The target is the bacterial UPF0235 protein AUJ75_04355, or possibly one domain of it. Its binding site combines a loop and strand bearing several positive charges with a neighbouring helix. The binder was a nanobody, numbered here sequentially along its chain.

Target sequence: MNVTVDVRPRASRVKVVKNADDSLKVYLTKPAVDGEANRQLISVLADYYDVARSAVDIVRGQSSKKKLIKIERNK

Starting nanobody: EVQLVESGGGLVQAGGSLRLSCAASGFTVSSFQNYWYRQAPGKEREWVAAILRGGLTFYADSVKGRFTISRDNSKNTVYLQMNSLKPEDTAVYYCNVGSGDPSLGDLEYWGQGTQVTVSS

Co-folded model of the target and the binder:
Amino acid sequence: MNVTVDVRPRASRVKVVKNADDSLKVYLTKPAVDGEANRQLISVLADYYDVARSAVDIVRGQSSKKKLIKIERNK
Amino acid sequence: EVQLVESGGGLVQAGGSLRLSCAASGFTVSSFQNYWYRQAPGKEREWVAAILRGGLTFYADSVKGRFTISRDNSKNTVYLQMNSLKPEDTAVYYCNVGSGDPSLGDLEYWGQGTQVTVSS
Repeated sequence: MNVTVDVRPRASRVKVVKNADDSLKVYLTKPAVDGEANRQLISVLADYYDVARSAVDIVRGQSSKKKLIKIERNK
Repeated sequence: EVQLVESGGGLVQAGGSLRLSCAASGFTVSSFQNYWYRQAPGKEREWVAAILRGGLTFYADSVKGRFTISRDNSKNTVYLQMNSLKPEDTAVYYCNVGSGDPSLGDLEYWGQGTQVTVSS
């Protein structure tokens, strides 16, 4: 499945907020420095969707706050 | 009705340990994002630790390696194990819960706080 995620880096805490359209706003404590925020995001989404980290892929927006994420379930 | 009740605070010497408890009623702790915060006199409330719905944990840099957040679902309780305590850990500690999901009524609740005082 695909989900749009709005990432808020350098937040005071990690939090996942689900919007009415099923997109997510995800607060992360790591900075938006290459790789740090993205690694944290993958772990947070894997926890949220109850999947392995390998099932979470950033399809679009690797260097952008707005990202398209692919979640593979039940593989 | 949702309630969060902190306990386990007290006076402890530097280097000591305390375990804080946050007993919840009216909801299941494992269905929500759970947090510990602290507020020292004259300072803003600051985040300390988080445990997410799936059990993933995060810590503020100032407490990483010393504090552990955990959850006991059979007791509907969230814990904060605090080791190697320092005087700068002195604060009122609050537990907090939030759903982050509008279909669940995006709840955010706070406990009353428990005082932790670390003497040198």

All structures and outcomes were computed, so each change in binding is a prediction rather than a measurement.

In the starting model, the nanobody's Tyr35, Tyr37, Trp47, Asn96 and Glu108 surrounded target Arg13. CDR1 and CDR3 met the target strand from Lys15 to Asn19, while CDR2 lay against the helix around Val44, Asp47 and Tyr48. Each variant was made from the working design, the best so far, and compared with it.

L52I, in CDR2, was disfavored by the calculation. Leu52 had packed against target Val14 and Val44, and with isoleucine no reliable pose emerged. Both residues are hydrophobic and equal in size, but isoleucine branches closer to the backbone, so shape probably mattered here.

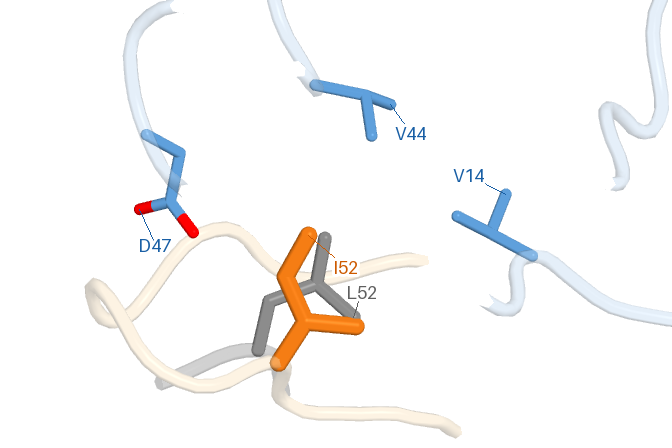
L52I near target Val14, Val44 and Asp47, with the old side chain gray, the new one orange and target residues blue. Here and below, any dashes link polar atoms that lie close in one sampled model; a bond that most other predictions lack is treated as absent in the text.

Y35Q/L52Y was expected to hurt greatly. It replaced both Leu52 and the CDR1 tyrosine that lay against target Arg13 and hydrogen-bonded to the Val14 backbone. The complex could not be modelled with confidence, and this pair alone could not show which mutation was responsible.

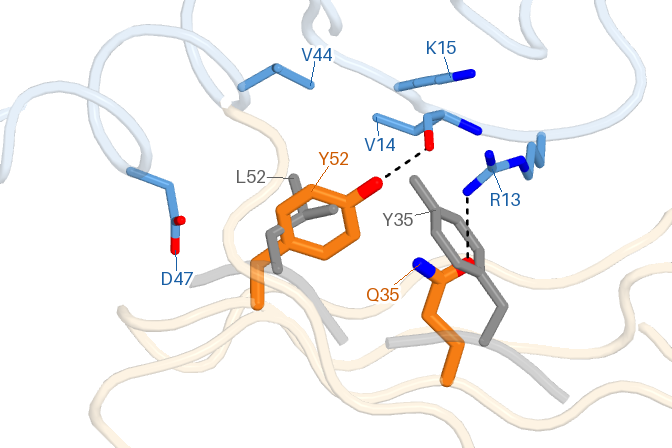
Y35Q/L52Y with target Arg13, Val14, Lys15, Val44 and Asp47.

R53K/E108D left predicted binding about the same. In CDR2, Lys53 rested on target Tyr48 as arginine had. In CDR3, the shorter Asp108 lost the salt bridge to target Arg13, and nanobody Pro102 came away from Lys18. That bridge appeared dispensable in this setting, but the working design stayed as it was.

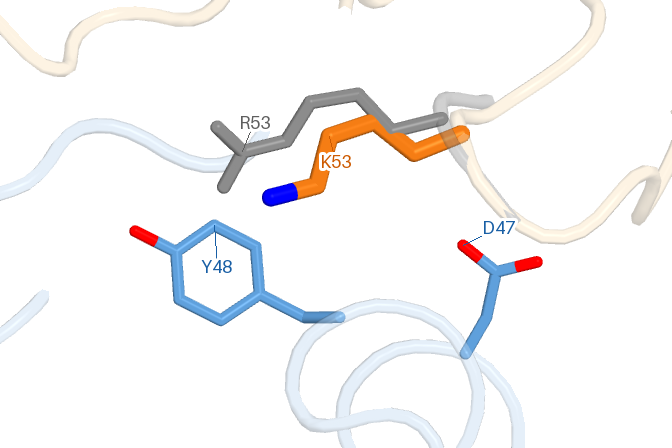
R53K beside target Asp47 and Tyr48.

Y35H made no appreciable difference to the calculation. Histidine only grazed target Val14, giving up the tyrosine's hydrogen bond and its packing on Arg13. Nanobody Tyr37 also lost its bond to Arg13, while Leu52 gained contact with Asp47. The contacts did not explain why these losses were tolerated.

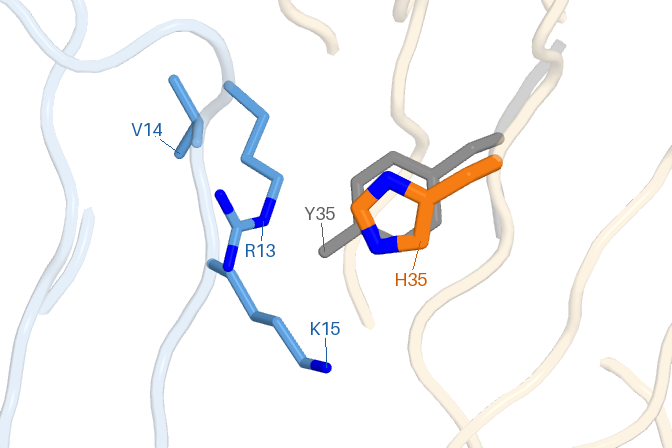
Y35H beside target Arg13, Val14 and Lys15.

G100N, in CDR3, was predicted to be neutral. Gly100 had formed a backbone-to-backbone hydrogen bond with target Lys18, whereas asparagine packed on Val17 instead. One contact may have offset the other.

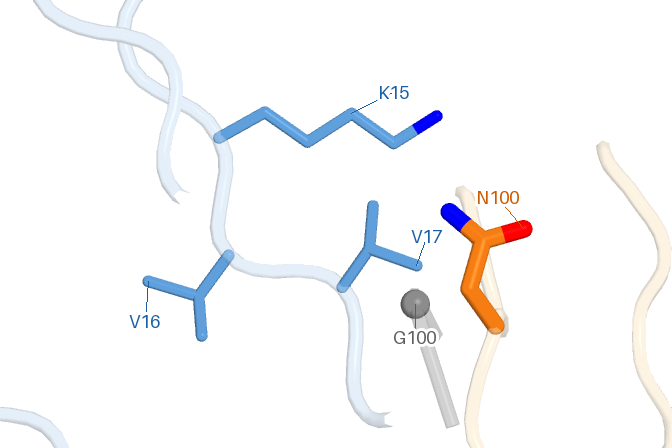
G100N along target Lys15, Val16 and Val17.

With G100S, predicted binding was essentially unchanged. Serine kept the backbone bond to target Lys18 and added no contact. The position evidently did not require glycine, but neither small polar replacement was carried forward.

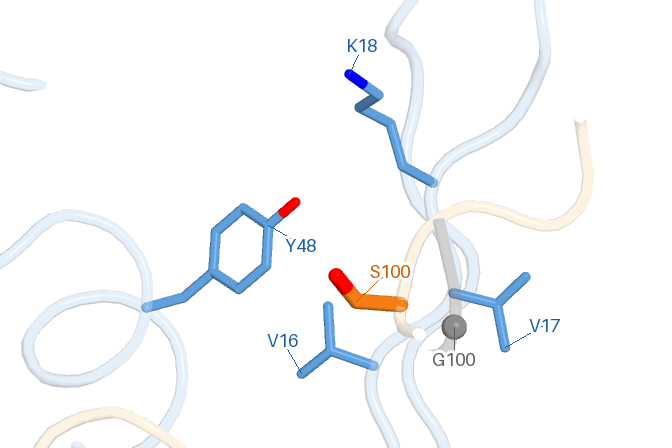
G100S near target Val16, Val17, Lys18 and Tyr48.

L52Y on its own was strongly disfavored. No dependable pose remained, perhaps because the space against target Val14 and Val44 could not take a large ring with a polar tip. This mutation was enough to account for the Y35Q/L52Y result, leaving the effect of Gln35 unknown.

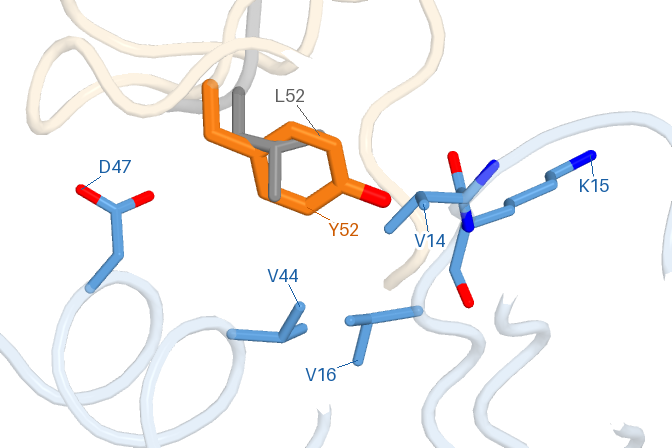
L52Y among target Val14, Lys15, Val16, Val44 and Asp47.

G98D was favored by the calculation. This CDR3 glycine had made no lasting contact, whereas aspartate formed salt bridges with both target Arg13 and Lys15. The gain plausibly came from placing a negative charge between two positive side chains without giving up a contact at that position. The variant became the working design.

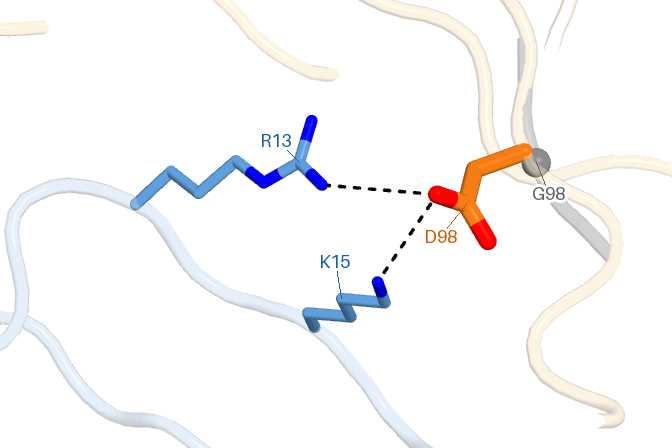
G98D with target Arg13 and Lys15.

Q33F/G54R was expected to hurt. In CDR1, Phe33 packed on target Val16 and Tyr48 but could not make the glutamine's hydrogen bond to the Val16 backbone. In CDR2, Arg54 kept the glycine's backbone bond to Asp47 and added packing on Asp47 and Asp50. The lost hydrogen bond may have outweighed the extra packing, although the two mutations were not separated.

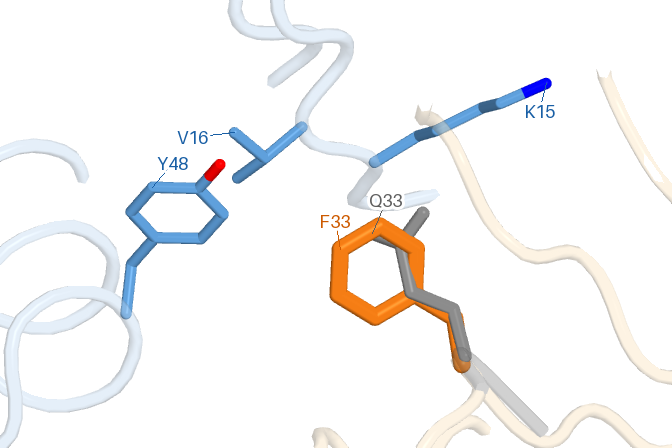
Q33F near target Lys15, Val16 and Tyr48.

The calculation disfavored Y35E. Glutamate made a salt bridge with target Arg13 in place of the tyrosine's packing and its bond to Val14. Nearby, nanobody Gln33 switched its hydrogen bond from the Val16 backbone to that of Val14, and Trp47 lost contact with Thr29. Since histidine had been tolerated, a flat ring may suit this position better than another charge near Arg13.

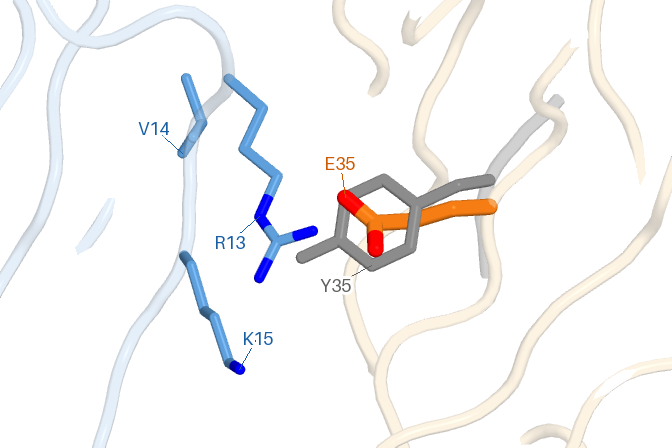
Y35E facing target Arg13, Val14 and Lys15.

F58T/P102D was expected to help. In CDR2, Thr58 kept only the Val14 contact, where phenylalanine had also reached target Gln40 and Val44. In CDR3, Asp102 exchanged the proline's packing on Val17 for a backbone-to-backbone hydrogen bond with Lys18. Unlike proline, aspartate has a backbone NH to offer a strand edge, which may have contributed. The salt bridge to target Lys15 also passed from nanobody Asp98 to Asp106. Neither mutation could be credited alone, and both entered the working design.

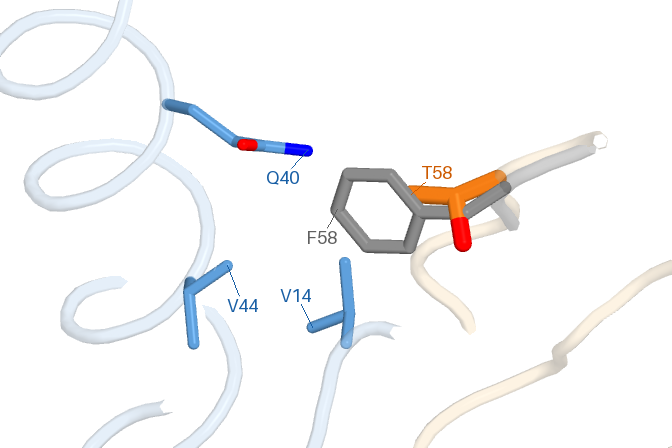
F58T beside target Val14, Gln40 and Val44.

L56K was heavily disfavored by the calculation. This CDR2 leucine had covered target Ser43, Val44 and Asp47 while bonding to Asp47 through its backbone. Lysine gave no trustworthy pose despite the nearby acid, suggesting that a well-fitted hydrophobic side chain mattered more here than an opposite charge.

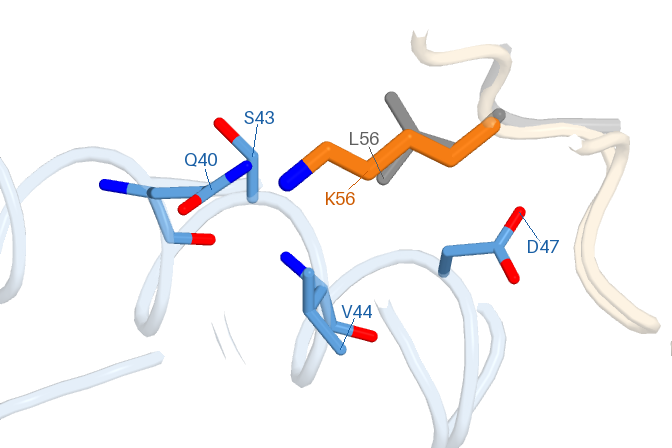
L56K laid onto the earlier design's pose, with target Gln40, Ser43, Val44 and Asp47.

Q33L was predicted to hurt. Leucine still touched target Lys15 but lost both the packing on Val16 and the hydrogen bond to its backbone. Nanobody Asp98 regained its bridge to Lys15, without rescuing the variant. Both nonpolar replacements of Gln33 had removed the same bond, pointing to the value of its amide.

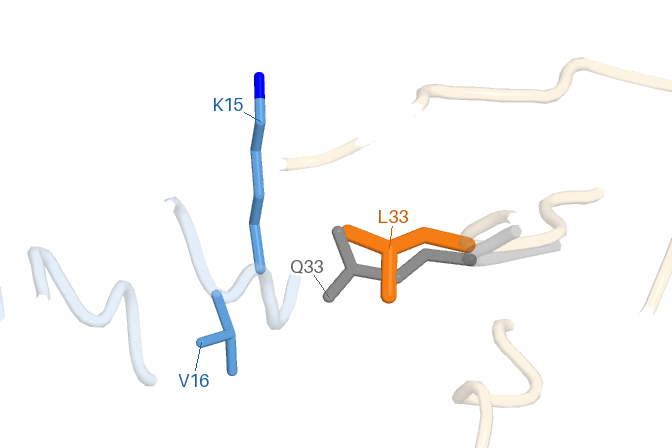
Q33L against target Lys15 and Val16.

The calculation favored D106E, in CDR3. Glutamate kept the salt bridge to target Lys15 and also packed on Val17, while nanobody Asp98 bridged to Lys15 again. The additional methylene probably gave enough reach for both acids to share that lysine. Glu106 was carried forward.

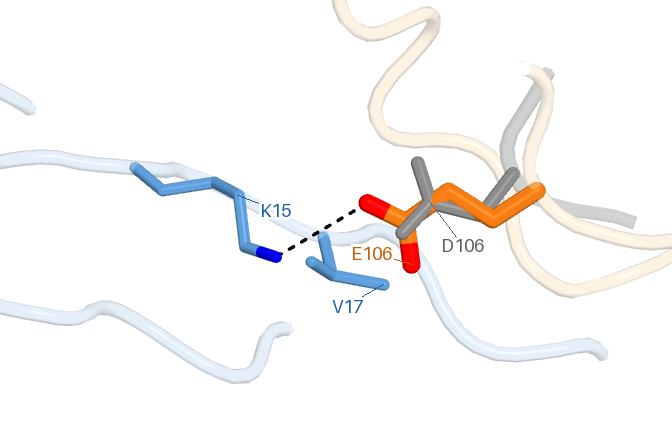
D106E with target Lys15 and Val17.

T58L/G100Y was expected to help. Leu58 packed on target Val14 as threonine had. Tyr100 retained the backbone bond to Lys18 and laid its ring against Val16 and Tyr48, spanning strand and helix as asparagine and serine had not. Nanobody Arg53 gained a hydrogen bond to the Tyr48 backbone, and Asp102 gained packing on Val17. In exchange, Glu106 lost its salt bridge, Leu52 left Val44, and Tyr37 stopped packing on Arg13. The new ring offered a likely explanation, but it was not tested alone. The pair joined the working design.

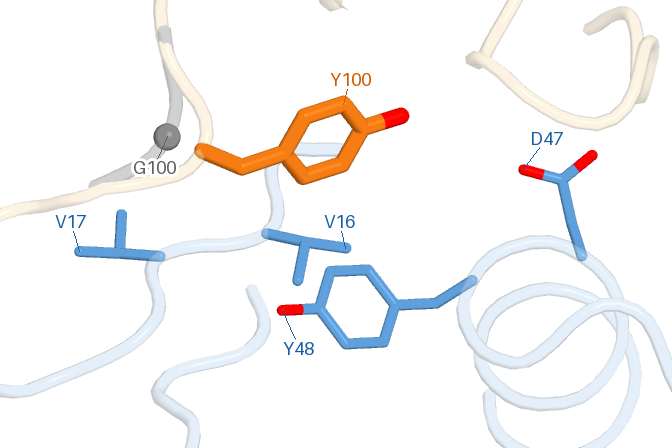
G100Y among target Val16, Val17, Asp47 and Tyr48.

Y35Q/L56F was strongly disfavored. It removed the tyrosine's contacts with target Arg13 and Val14 and put a bulkier ring at the leucine's place on the helix. No pose could be assigned confidently, so either mutation, or both, could have been responsible.

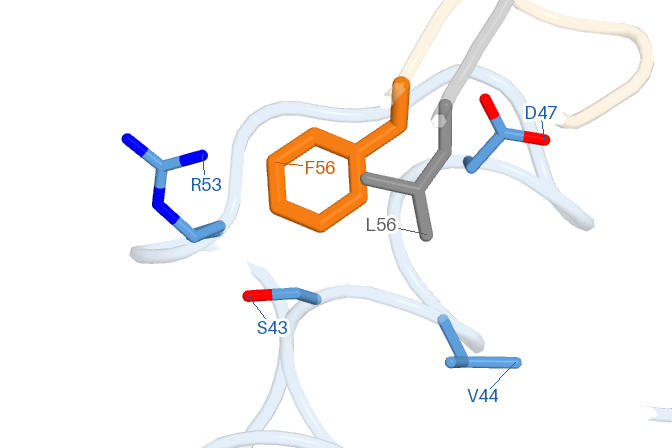
L56F near target Ser43, Val44 and Asp47.

L56G was expected to hurt severely, and it too left the pose uncertain. Glycine could in principle still bond to target Asp47 through its backbone, but had no side chain to cover Ser43 and Val44. Together with the lysine result, this suggested that leucine's hydrophobic packing anchored CDR2.

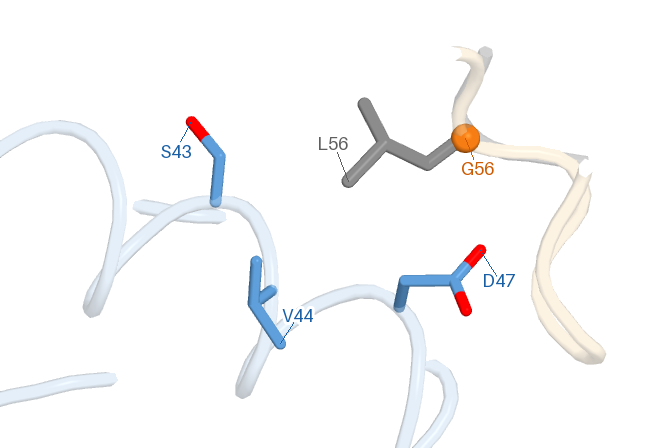
L56G laid onto the earlier design's pose, with target Ser43, Val44 and Asp47.

For R53M/D102W, the calculation was strongly unfavorable. Met53 still packed on target Tyr48 but lost the hydrogen bond to its backbone. Trp102 lay on Asn19 and Ala20, abandoning Val17 and the backbone bond with Lys18. Nanobody Tyr100 also shifted from Val16 and Tyr48 to Val17. The bulky tryptophan may have displaced CDR3, though its effect could not be separated from that of methionine.

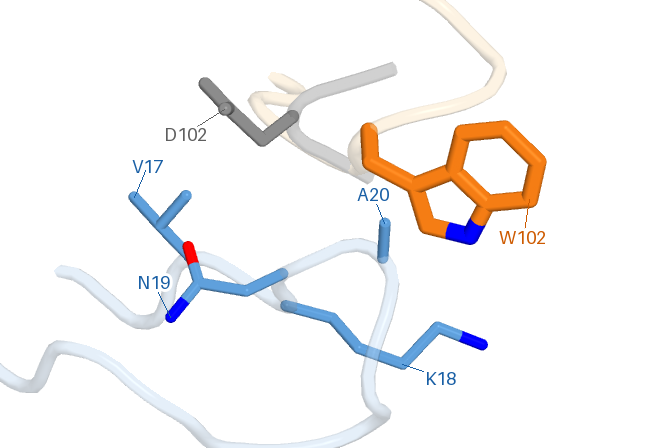
D102W along target Val17, Lys18, Asn19 and Ala20.

Y35T/D98E was expected to hurt greatly. Glu98 preserved the salt bridges to target Arg13 and Lys15, but Thr35 made no persistent contact. As with Y35E, nanobody Gln33 left Val16 and bonded to the Val14 backbone instead. That recurring shift suggested that a ring at position 35 helps keep Gln33 in place, although a cost from the longer acid could not be excluded.

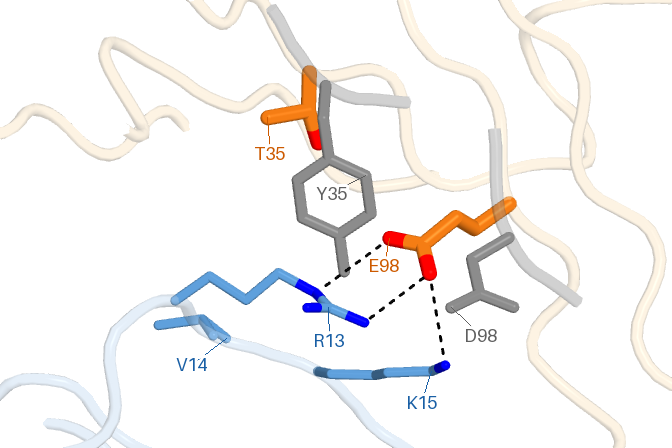
Y35T/D98E with target Arg13, Val14 and Lys15.

The best design overall was the one reached with T58L/G100Y, which differed from the start by F58L/G98D/G100Y/P102D/D106E. The calculation strongly favored it over the starting nanobody, and its interface was modelled with confidence.

Final nanobody: EVQLVESGGGLVQAGGSLRLSCAASGFTVSSFQNYWYRQAPGKEREWVAAILRGGLTLYADSVKGRFTISRDNSKNTVYLQMNSLKPEDTAVYYCNVDSYDDSLGELEYWGQGTQVTVSS

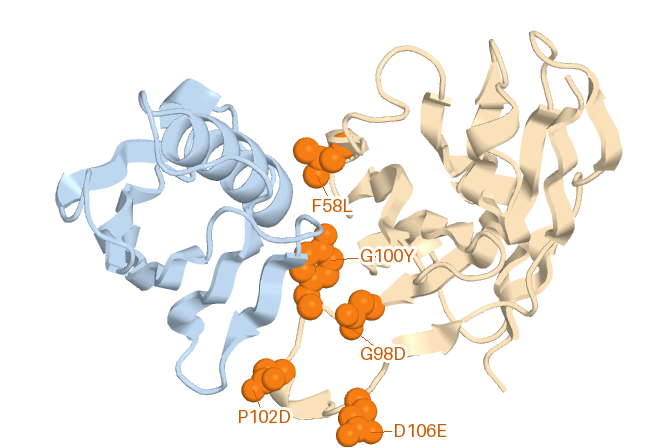
The whole final complex, with the target pale blue, the nanobody pale orange and side chains that differ from the start as orange spheres.

Against the target's positive patch, the predictions favored an acid at nanobody position 98, with aspartate bridging Arg13 and Lys15. They also preferred glutamate to aspartate at 106, although its salt bridge did not persist in the final model. Along the strand, they favored the amide of Gln33 for the Val16 backbone and a ring at 35, either tyrosine or histidine. Tyr100, spanning Val16 and Tyr48, and Asp102 both bonded to the Lys18 backbone, though each was favored only as part of a pair.

On the helix side, the predictions favored leucine at 56, with the backbone of residues 54 to 56 bonding to target Asp47 and Arg53 resting on Tyr48. Leucine was also preferred at 52, despite making no steady contact in the final model, while position 58 accepted smaller residues than phenylalanine against Val14. The calculations argued against isoleucine or tyrosine at 52, lysine or glycine at 56, glutamate at 35 and a nonpolar residue at 33, and, less certainly, against threonine at 35 or tryptophan at 102.